# Side-chain changes in a minibinder against an IclR family regulator

The target is an IclR family transcriptional regulator from Microbacteriaceae.

Target sequence: MATIKVLANARQLVDALAEHGPLSPAEAAELIRVPRPSVYRLAGALEAVDLVETLPDARIALSRRWLHLADAARSATTEWAGVDAVLDGIVDATGQTAFLSVPRANGAVCVAWSPGRGVGVLLLKPGRSLPYHAGAAGRVLLAFQQPDPEALIADAPLPALTPRTLVDADALRADIAATRKRGYSVSDEDVTVGIGALGVPVRDARGAVRASLSLSGFAEAIREAEEEYVGVLRDAVTRISPA

Starting minibinder sequence: SDLDNLSKKELRRILKYYYERLKDRIANGKSVKNLSTKEEKSLARFMEWFLKNPEAASKSDLRKLIRFLKKIF

Predicted starting complex, target first:
């Protein structure tokens, strides 16, 4: 299928601005791997429709129109209505960053989050996709067949994000079995050294797993409070009712 | 803020400065504000990972981490 290249490049620029904040044209060109003239053309076109703006120092930034677009997108669906309050409650109870993640073709994608206190603001923001085998969100989804873990294992070698990432098929199968048995996932430095996480499945009214609800923070804090934090997640998930 | 104008290399140099300070405080039995000893070790390992793996952190991530470090030192 033919890809509209200018739209793909525009998306790359927008994603880079979302991840990195304002960027010079040189920085943007390097990050998205296009020539600088292409960045000037992309930015000019996006600015003409008020999706980016040029700052006084010539850096490119996302326009404030994205705040309105985000509100409109949120208002267009009630699937995750009230989830922000649930995430805030997890943060209030634990101090740890909380996430709601959904299964997508390329991994678990965080669709809502509430930042924790202290170091919690250092964790990766929503919108990033993690491979299913790395992290608590993806592994709890795998444990409940969203997607089929054998299809994932068969498709391609599992990338290592850290020395602790489960890249061996048998190790991943064992972790999936343990996750299924205990009812929650444990991430212990397998995405980011020093960071741990816990995840529980989010089920619809028919019992089908639709998402994961997770929290993350310093690995030692997660290990030390595992039972308590799982309790918080299990209580919180009862207040999420996807349509 | 002043961090917004720094290159990634400059931000990583500041991170290395705080990493060395954190290691010194751990070695001397001194704590940093609002962190337990176990949390300090996790933070040190987290910072070491970013220093060893330049692609693991964006400039935005580095700025947030440095702002946090300034508050606790």

All structures and binding effects here are computed, not measured in a lab.

## Step 1: E39M, R45E and S58Q

Binder Glu39 rests against target Phe218, binder Arg45 forms a salt bridge with target Glu189, and binder Ser58 grazes target Glu19 and His20. With the three changes, predicted binding is far weaker, so the starting design remains the parent sequence. No reliable complex emerges. Putting a negative charge beside target Glu189 is a plausible cause, though it is not tested alone.

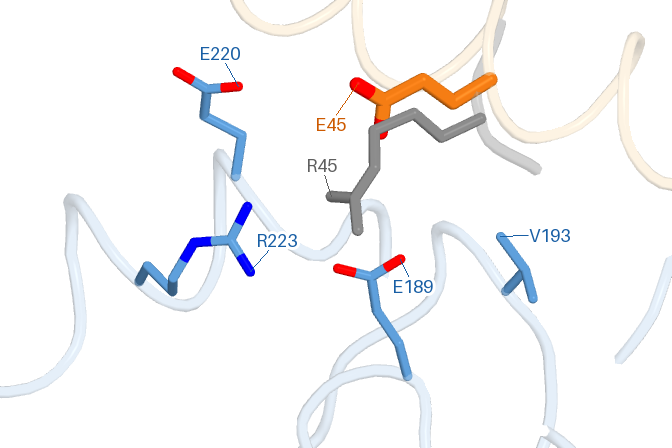
R45E near target Glu189 and Arg223, with the old side chain gray, the new one orange and target residues blue. Each close-up shows one of several predicted models, with close polar atoms joined by dashes; the discussion ignores those that don't recur across predictions.

## Step 2: K64E

Binder Lys64, on helix 3, sits near another positive side chain, target Lys125. The variant ranks higher and becomes the parent sequence. Binder Glu64 pairs with that lysine and lies against target Leu122, so the gain probably comes from turning repulsion into attraction.

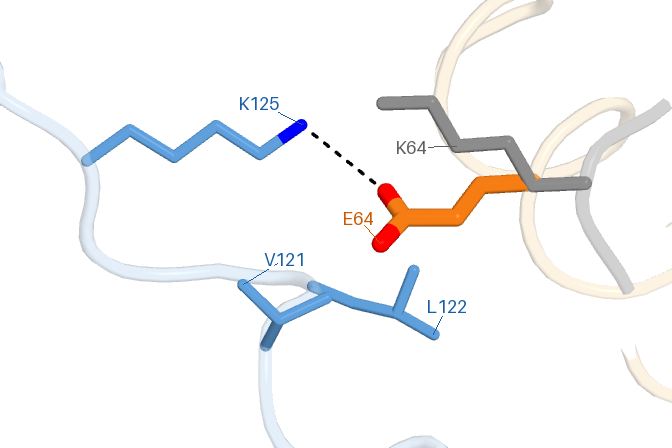
K64E beside target Val121, Leu122 and Lys125.

## Step 3: D4E, K38Y and F46Y

Binder Asp4 brushes target Arg59, binder Lys38 contacts target Glu220 and pairs with Glu224, and binder Phe46 nestles among target Val119, Leu122, Thr192 and Ile195. This set ranks far worse and is dropped. There is no trustworthy pose to inspect, but a lost salt bridge or a hydroxyl in a largely nonpolar patch could be responsible.

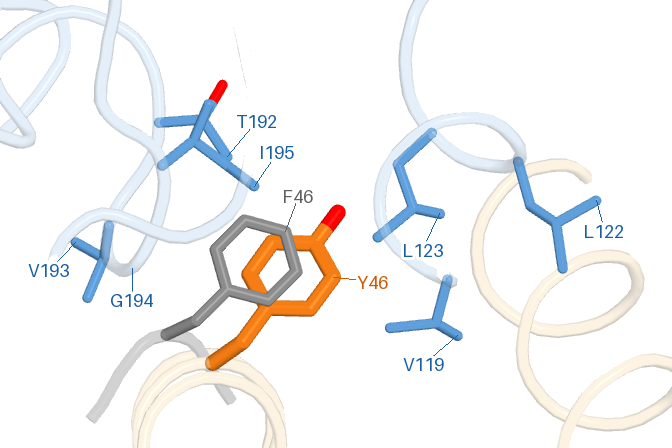
F46Y among target Val119, Leu122, Thr192 and Ile195.

## Step 4: D4Y, R45H and A56W

Binder Asp4 and Ala56 lightly touch target Arg59 and Leu123, respectively, while binder Arg45 pairs with target Glu189. The combination is predicted to diminish binding sharply, and the parent sequence stays. The binder's placement becomes uncertain. Histidine, shorter and mostly neutral, is probably a poor substitute in the salt bridge, though either bulky newcomer could also interfere.

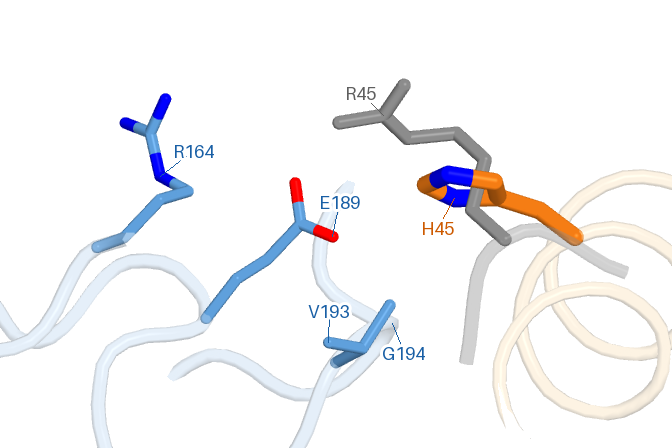
R45H near target Glu189 and Val193.

## Step 5: S42L, A56V and S58H

Binder Ser42 lies against target Phe218 and hydrogen-bonds to the backbone of target Glu220. In the binder's loop, Ala56 grazes target Leu123 and Ser58 meets target Glu19. The result is computed to be highly unfavorable and is discarded. No dependable pose is found; leucine cannot make serine's hydrogen bond and may be too large here.

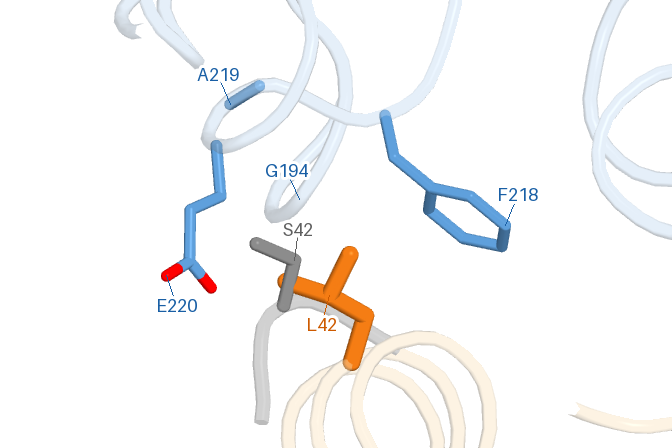
S42L beside target Phe218 and Glu220.

## Step 6: W49Y, S60Q and E64W

Binder Trp49 covers target Thr162, Pro163 and Val193, and binder Ser60 shares a backbone hydrogen bond with target Glu19. Binder Glu64 touches target Leu122 and pairs with Lys125. This variant ranks lower and is not kept.

Of the tryptophan's partners, binder Tyr49 retains only target Val193. Binder Gln60 reaches target Glu19, His20 and the Gly21 backbone, while binder Trp64 lies on target Val119, Val121 and Leu122. These additions apparently do not repay the lost salt bridge and ring coverage.

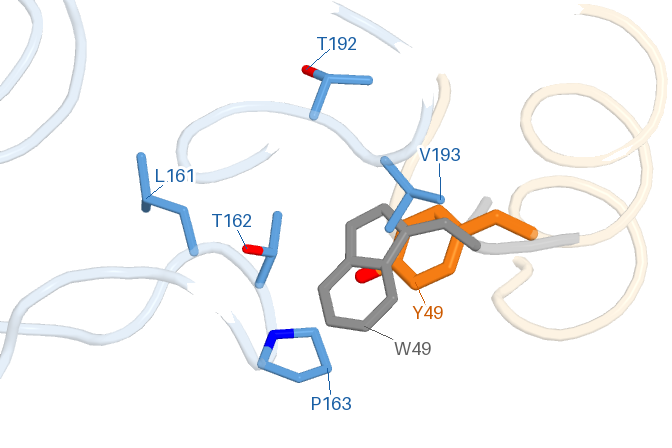
W49Y near target Thr162, Pro163 and Val193.

## Step 7: S42R, F46E and E64Q

Binder Ser42 contacts target Phe218 and Glu220, binder Phe46 occupies the patch around target Leu122 and Ile195, and binder Glu64 pairs with target Lys125. Predicted binding is much weaker, leaving the parent sequence in place. The complex cannot be modelled reliably. Crowding, a buried charge and a missing salt bridge are all possible causes.

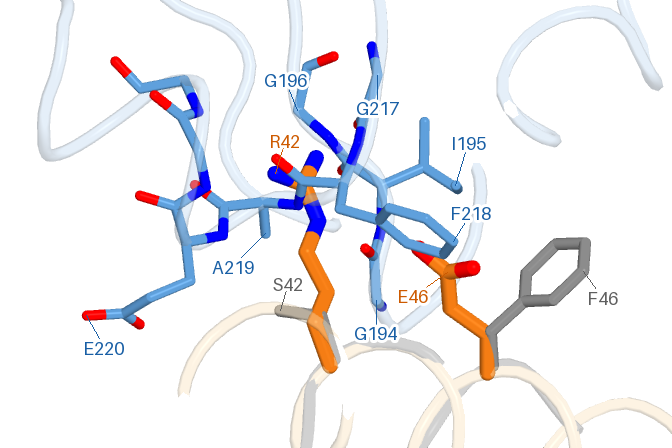
F46E and S42R laid onto the parent's pose, near target Ile195, Phe218 and Glu220.

## Step 8: K59L, D61W and R63Y

Binder Lys59 leans on target His20. Binder Asp61 skims target Leu122, Leu123 and Lys125, and binder Arg63 skims target His20 and Gly21. The trio ranks worse and is set aside.

Binder Trp61 gains a hydrogen bond to the target Leu122 backbone, but binder Leu59 and Tyr63 make little contact. Binder Glu64 also loses its salt bridge, and binder Phe68 leaves target Phe218, suggesting that helix 3 sits less well.

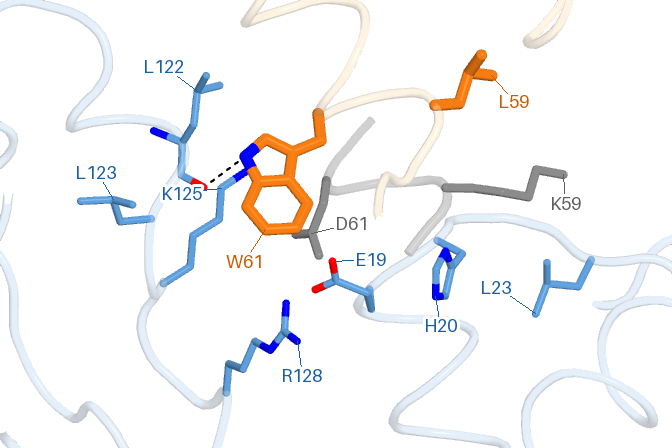
D61W and K59L near target His20, Leu122 and Lys125.

## Step 9: A56K

Binder Ala56, in the loop before helix 3, only just reaches target Leu123. The change is predicted to boost binding and is carried forward. Binder Lys56 hydrogen-bonds to the backbone of target Leu161, so its long side chain likely reaches an acceptor unavailable to alanine.

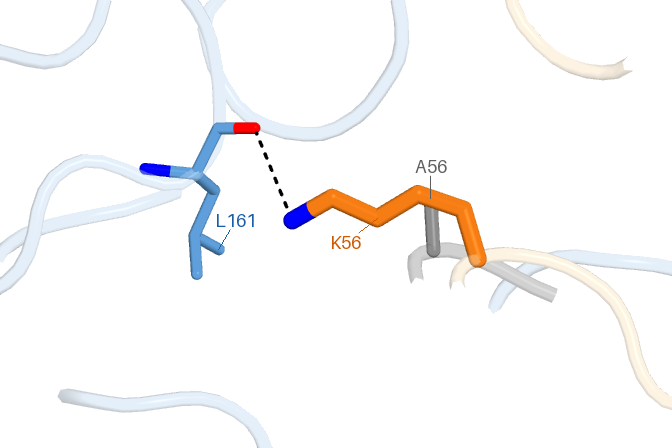
A56K beside target Leu161.

## Step 10: W49Y

Binder Trp49 spans target Thr162, Pro163 and Val193. On its own, tyrosine ranks lower, so tryptophan stays. The smaller ring keeps target Pro163 and Val193 but loses Thr162. Binder Arg45 and Phe50 also lose their respective contacts with target Val193 and Thr192. Tryptophan's broad face seems both to cover this surface and to help seat its neighbors.

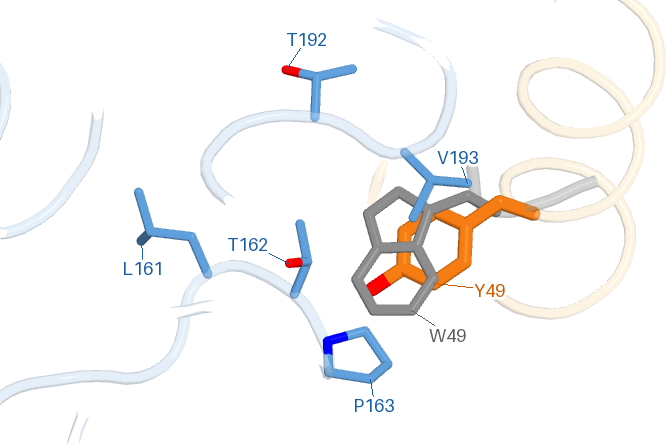
W49Y against target Thr162, Pro163, Thr192 and Val193.

## Step 11: E39Y, R45N and L65F

Binder Glu39 touches target Phe218 and Ala221, binder Arg45 engages target Glu189 and Val193, and binder Leu65 brushes target Val119. The set is computed to be unfavorable and is dropped. Binder Tyr39 shifts onto target Glu220 and Ala221, and binder Phe65 settles on target Val119. Binder Asn45 makes no salt bridge, which may outweigh the new packing.

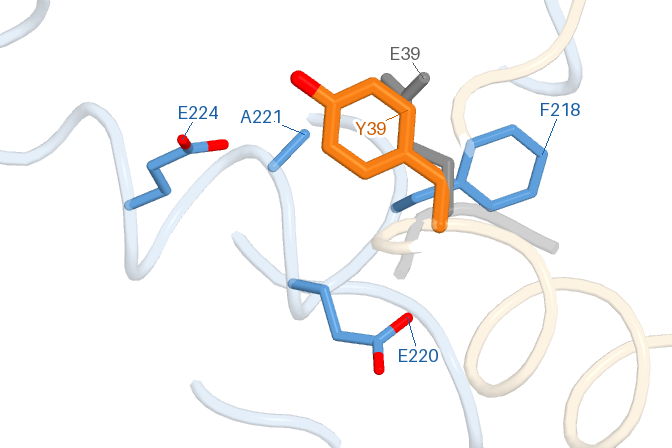
E39Y near target Phe218, Glu220 and Ala221.

## Step 12: K38A, K59N and S60N

Binder Lys38 contacts target Glu220 and pairs with Glu224. Binder Lys59 and Ser60 have only faint contact with target His20 and Glu19, respectively. Predicted binding is stronger, and all three changes enter the parent sequence.

Binder Ala38 still touches target Glu220 but gives up the salt bridge. Binder Asn59 hydrogen-bonds through its backbone to target His20, and binder Asn60 bonds to the backbone of target Ala18 and Glu19. Binder Arg63 and Asp4 gain hydrogen bonds too. This network plausibly explains the gain, though no single change can take the credit.

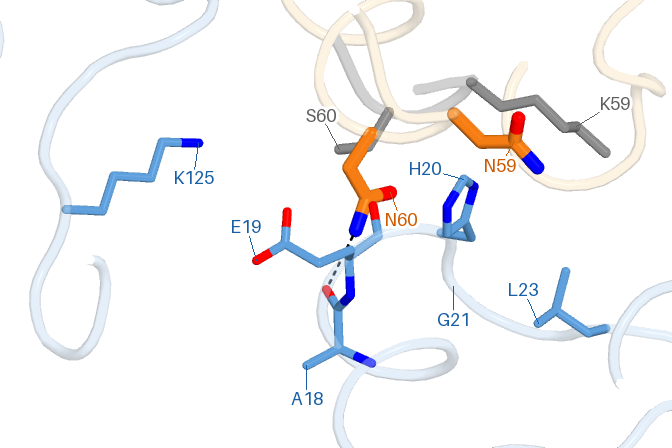
S60N and K59N beside target Ala18, Glu19 and His20.

## Step 13: F46I, N60H and D61R

Binder Phe46 rests on target Thr192 and Ile195, binder Asn60 bonds to target Ala18 and Glu19, and binder Asp61 grazes target Leu122 and Arg128. The variant ranks far lower and is rejected.

Binder Ile46 still packs, against target Gly194, Ile195 and Phe218, but binder His60 loses the hydrogen bonds. Binder Arg61 bonds to the backbone of target Leu122 and Leu123 while approaching target Arg128. The lost bonds and that charge repulsion are likely costs.

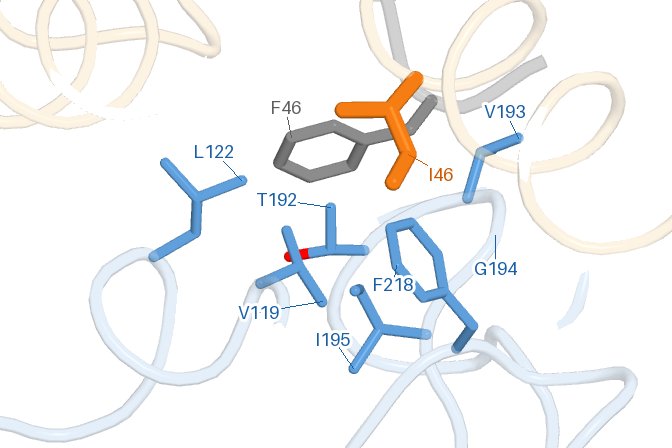
F46I among target Thr192, Gly194, Ile195 and Phe218.

## Step 14: S42V, S58H and F68I

Binder Ser42 and Ser58 hydrogen-bond to target Glu220 and Glu19, respectively, and binder Phe68 lies over target Gly118 and Val119. These changes are predicted to diminish binding greatly and are not adopted. No credible pose remains. Valine is fairly small but branched and lacks a hydroxyl, which may matter at binder position 42, although the other changes cloud that reading.

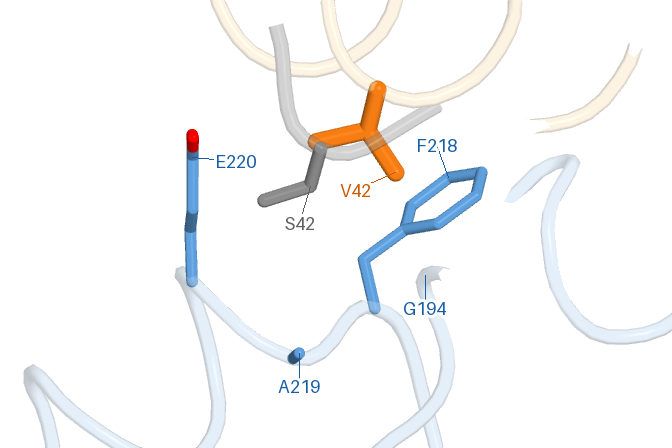
S42V beside target Gly194, Phe218 and Glu220.

## Step 15: S42M, F50N and N59Q

Binder Ser42 sits against target Phe218 and Glu220, binder Phe50 skims target Thr192, and binder Asn59 engages target His20. The parent sequence stays, as this variant ranks far worse. It has no reliable placement, like every variant that replaces binder Ser42, which points to that serine without isolating it.

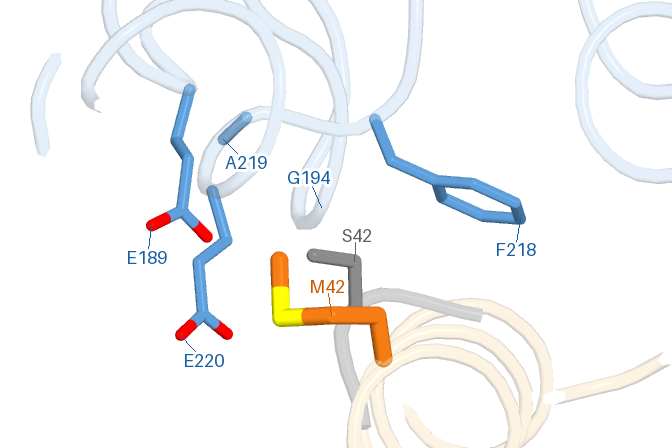
S42M near target Glu189, Phe218 and Glu220.

## Step 16: R45Q

Binder Arg45 now forms salt bridges with target Glu189 and Glu220, while also lying near the positive target Arg223. Glutamine is computed to be unfavorable, so arginine is retained. Binder Gln45 merely brushes target Glu189 and Val193. Attraction to the glutamates evidently outweighs repulsion from the target's arginine.

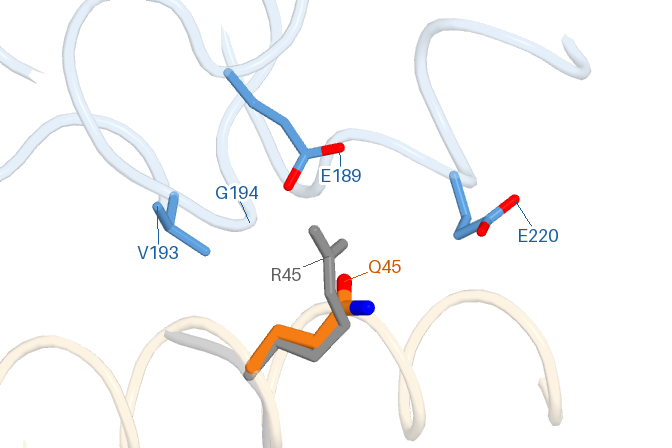
R45Q near target Glu189, Val193 and Glu220.

## Step 17: L35M, F46L and S58G

Binder Leu35 just reaches target Phe218, and binder Phe46 rests on target Thr192 and Ile195. Binder Ser58 touches target His20 and hydrogen-bonds to the target Glu19 backbone. The combination ranks better and becomes the parent sequence.

Binder Met35 now lies against target Phe218, while binder Leu46 and Gly58 make only light contacts. Binder Ser42 gains contact with target Gly194, and binder Phe50 with target Thr192, though binder Asn60 loses a hydrogen bond. Smaller side chains may let helix 2 settle closer, but the contacts do not clearly explain the gain.

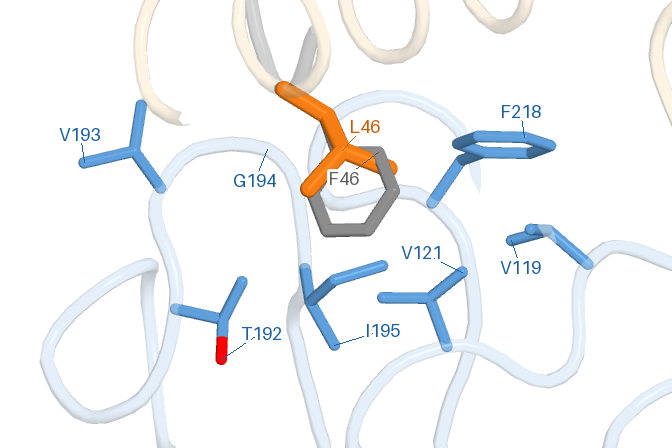
F46L among target Thr192, Ile195 and Phe218.

## What this target wants from a binder

The best design comes from step 17 and ranks far higher than the start, with a confidently predicted interface. It carries L35M, K38A, F46L, A56K, S58G, K59N, S60N and K64E.

Final sequence: SDLDNLSKKELRRILKYYYERLKDRIANGKSVKNMSTAEEKSLARLMEWFLKNPEKAGNNDLRELIRFLKKIF

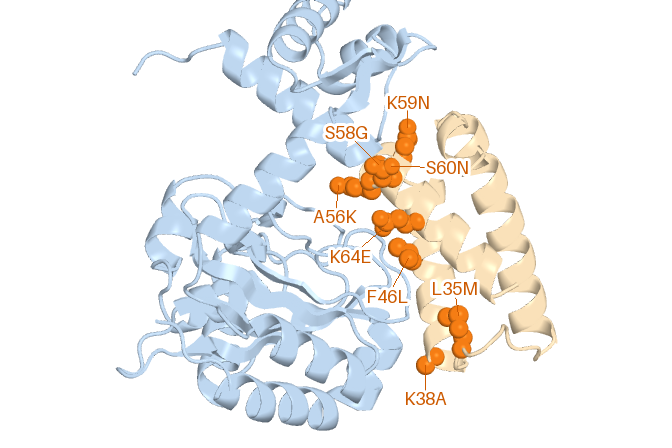
The final complex, with the target pale blue, the binder pale orange and side chains that differ from the start as orange spheres.

Single changes give the clearest evidence. The predictions favor arginine at binder position 45 facing target Glu189, and glutamate at binder position 64 facing target Lys125. They also favor the broad ring of binder Trp49 over target Thr162, Pro163 and Val193, and lysine at binder position 56 reaching the target Leu161 backbone.

Grouped changes give more tentative support to a small hydrogen-bonding serine at binder position 42, and to asparagines at binder positions 59 and 60 along target Ala18 to His20. Binder Met35, Glu39, Leu43 and Phe68 gather around target Phe218, so that packing looks worth preserving. Binder position 46 accommodates phenylalanine or leucine, and the salt bridge at position 38 appears dispensable.

The predictions disfavor removing the charge at binder position 45, shrinking the ring at 49 or putting lysine at 64. Combinations that enlarge binder position 42 or disrupt the hydrogen-bond network at 60 also fare poorly, and no set that adds an aromatic side chain at a new position improves predicted binding.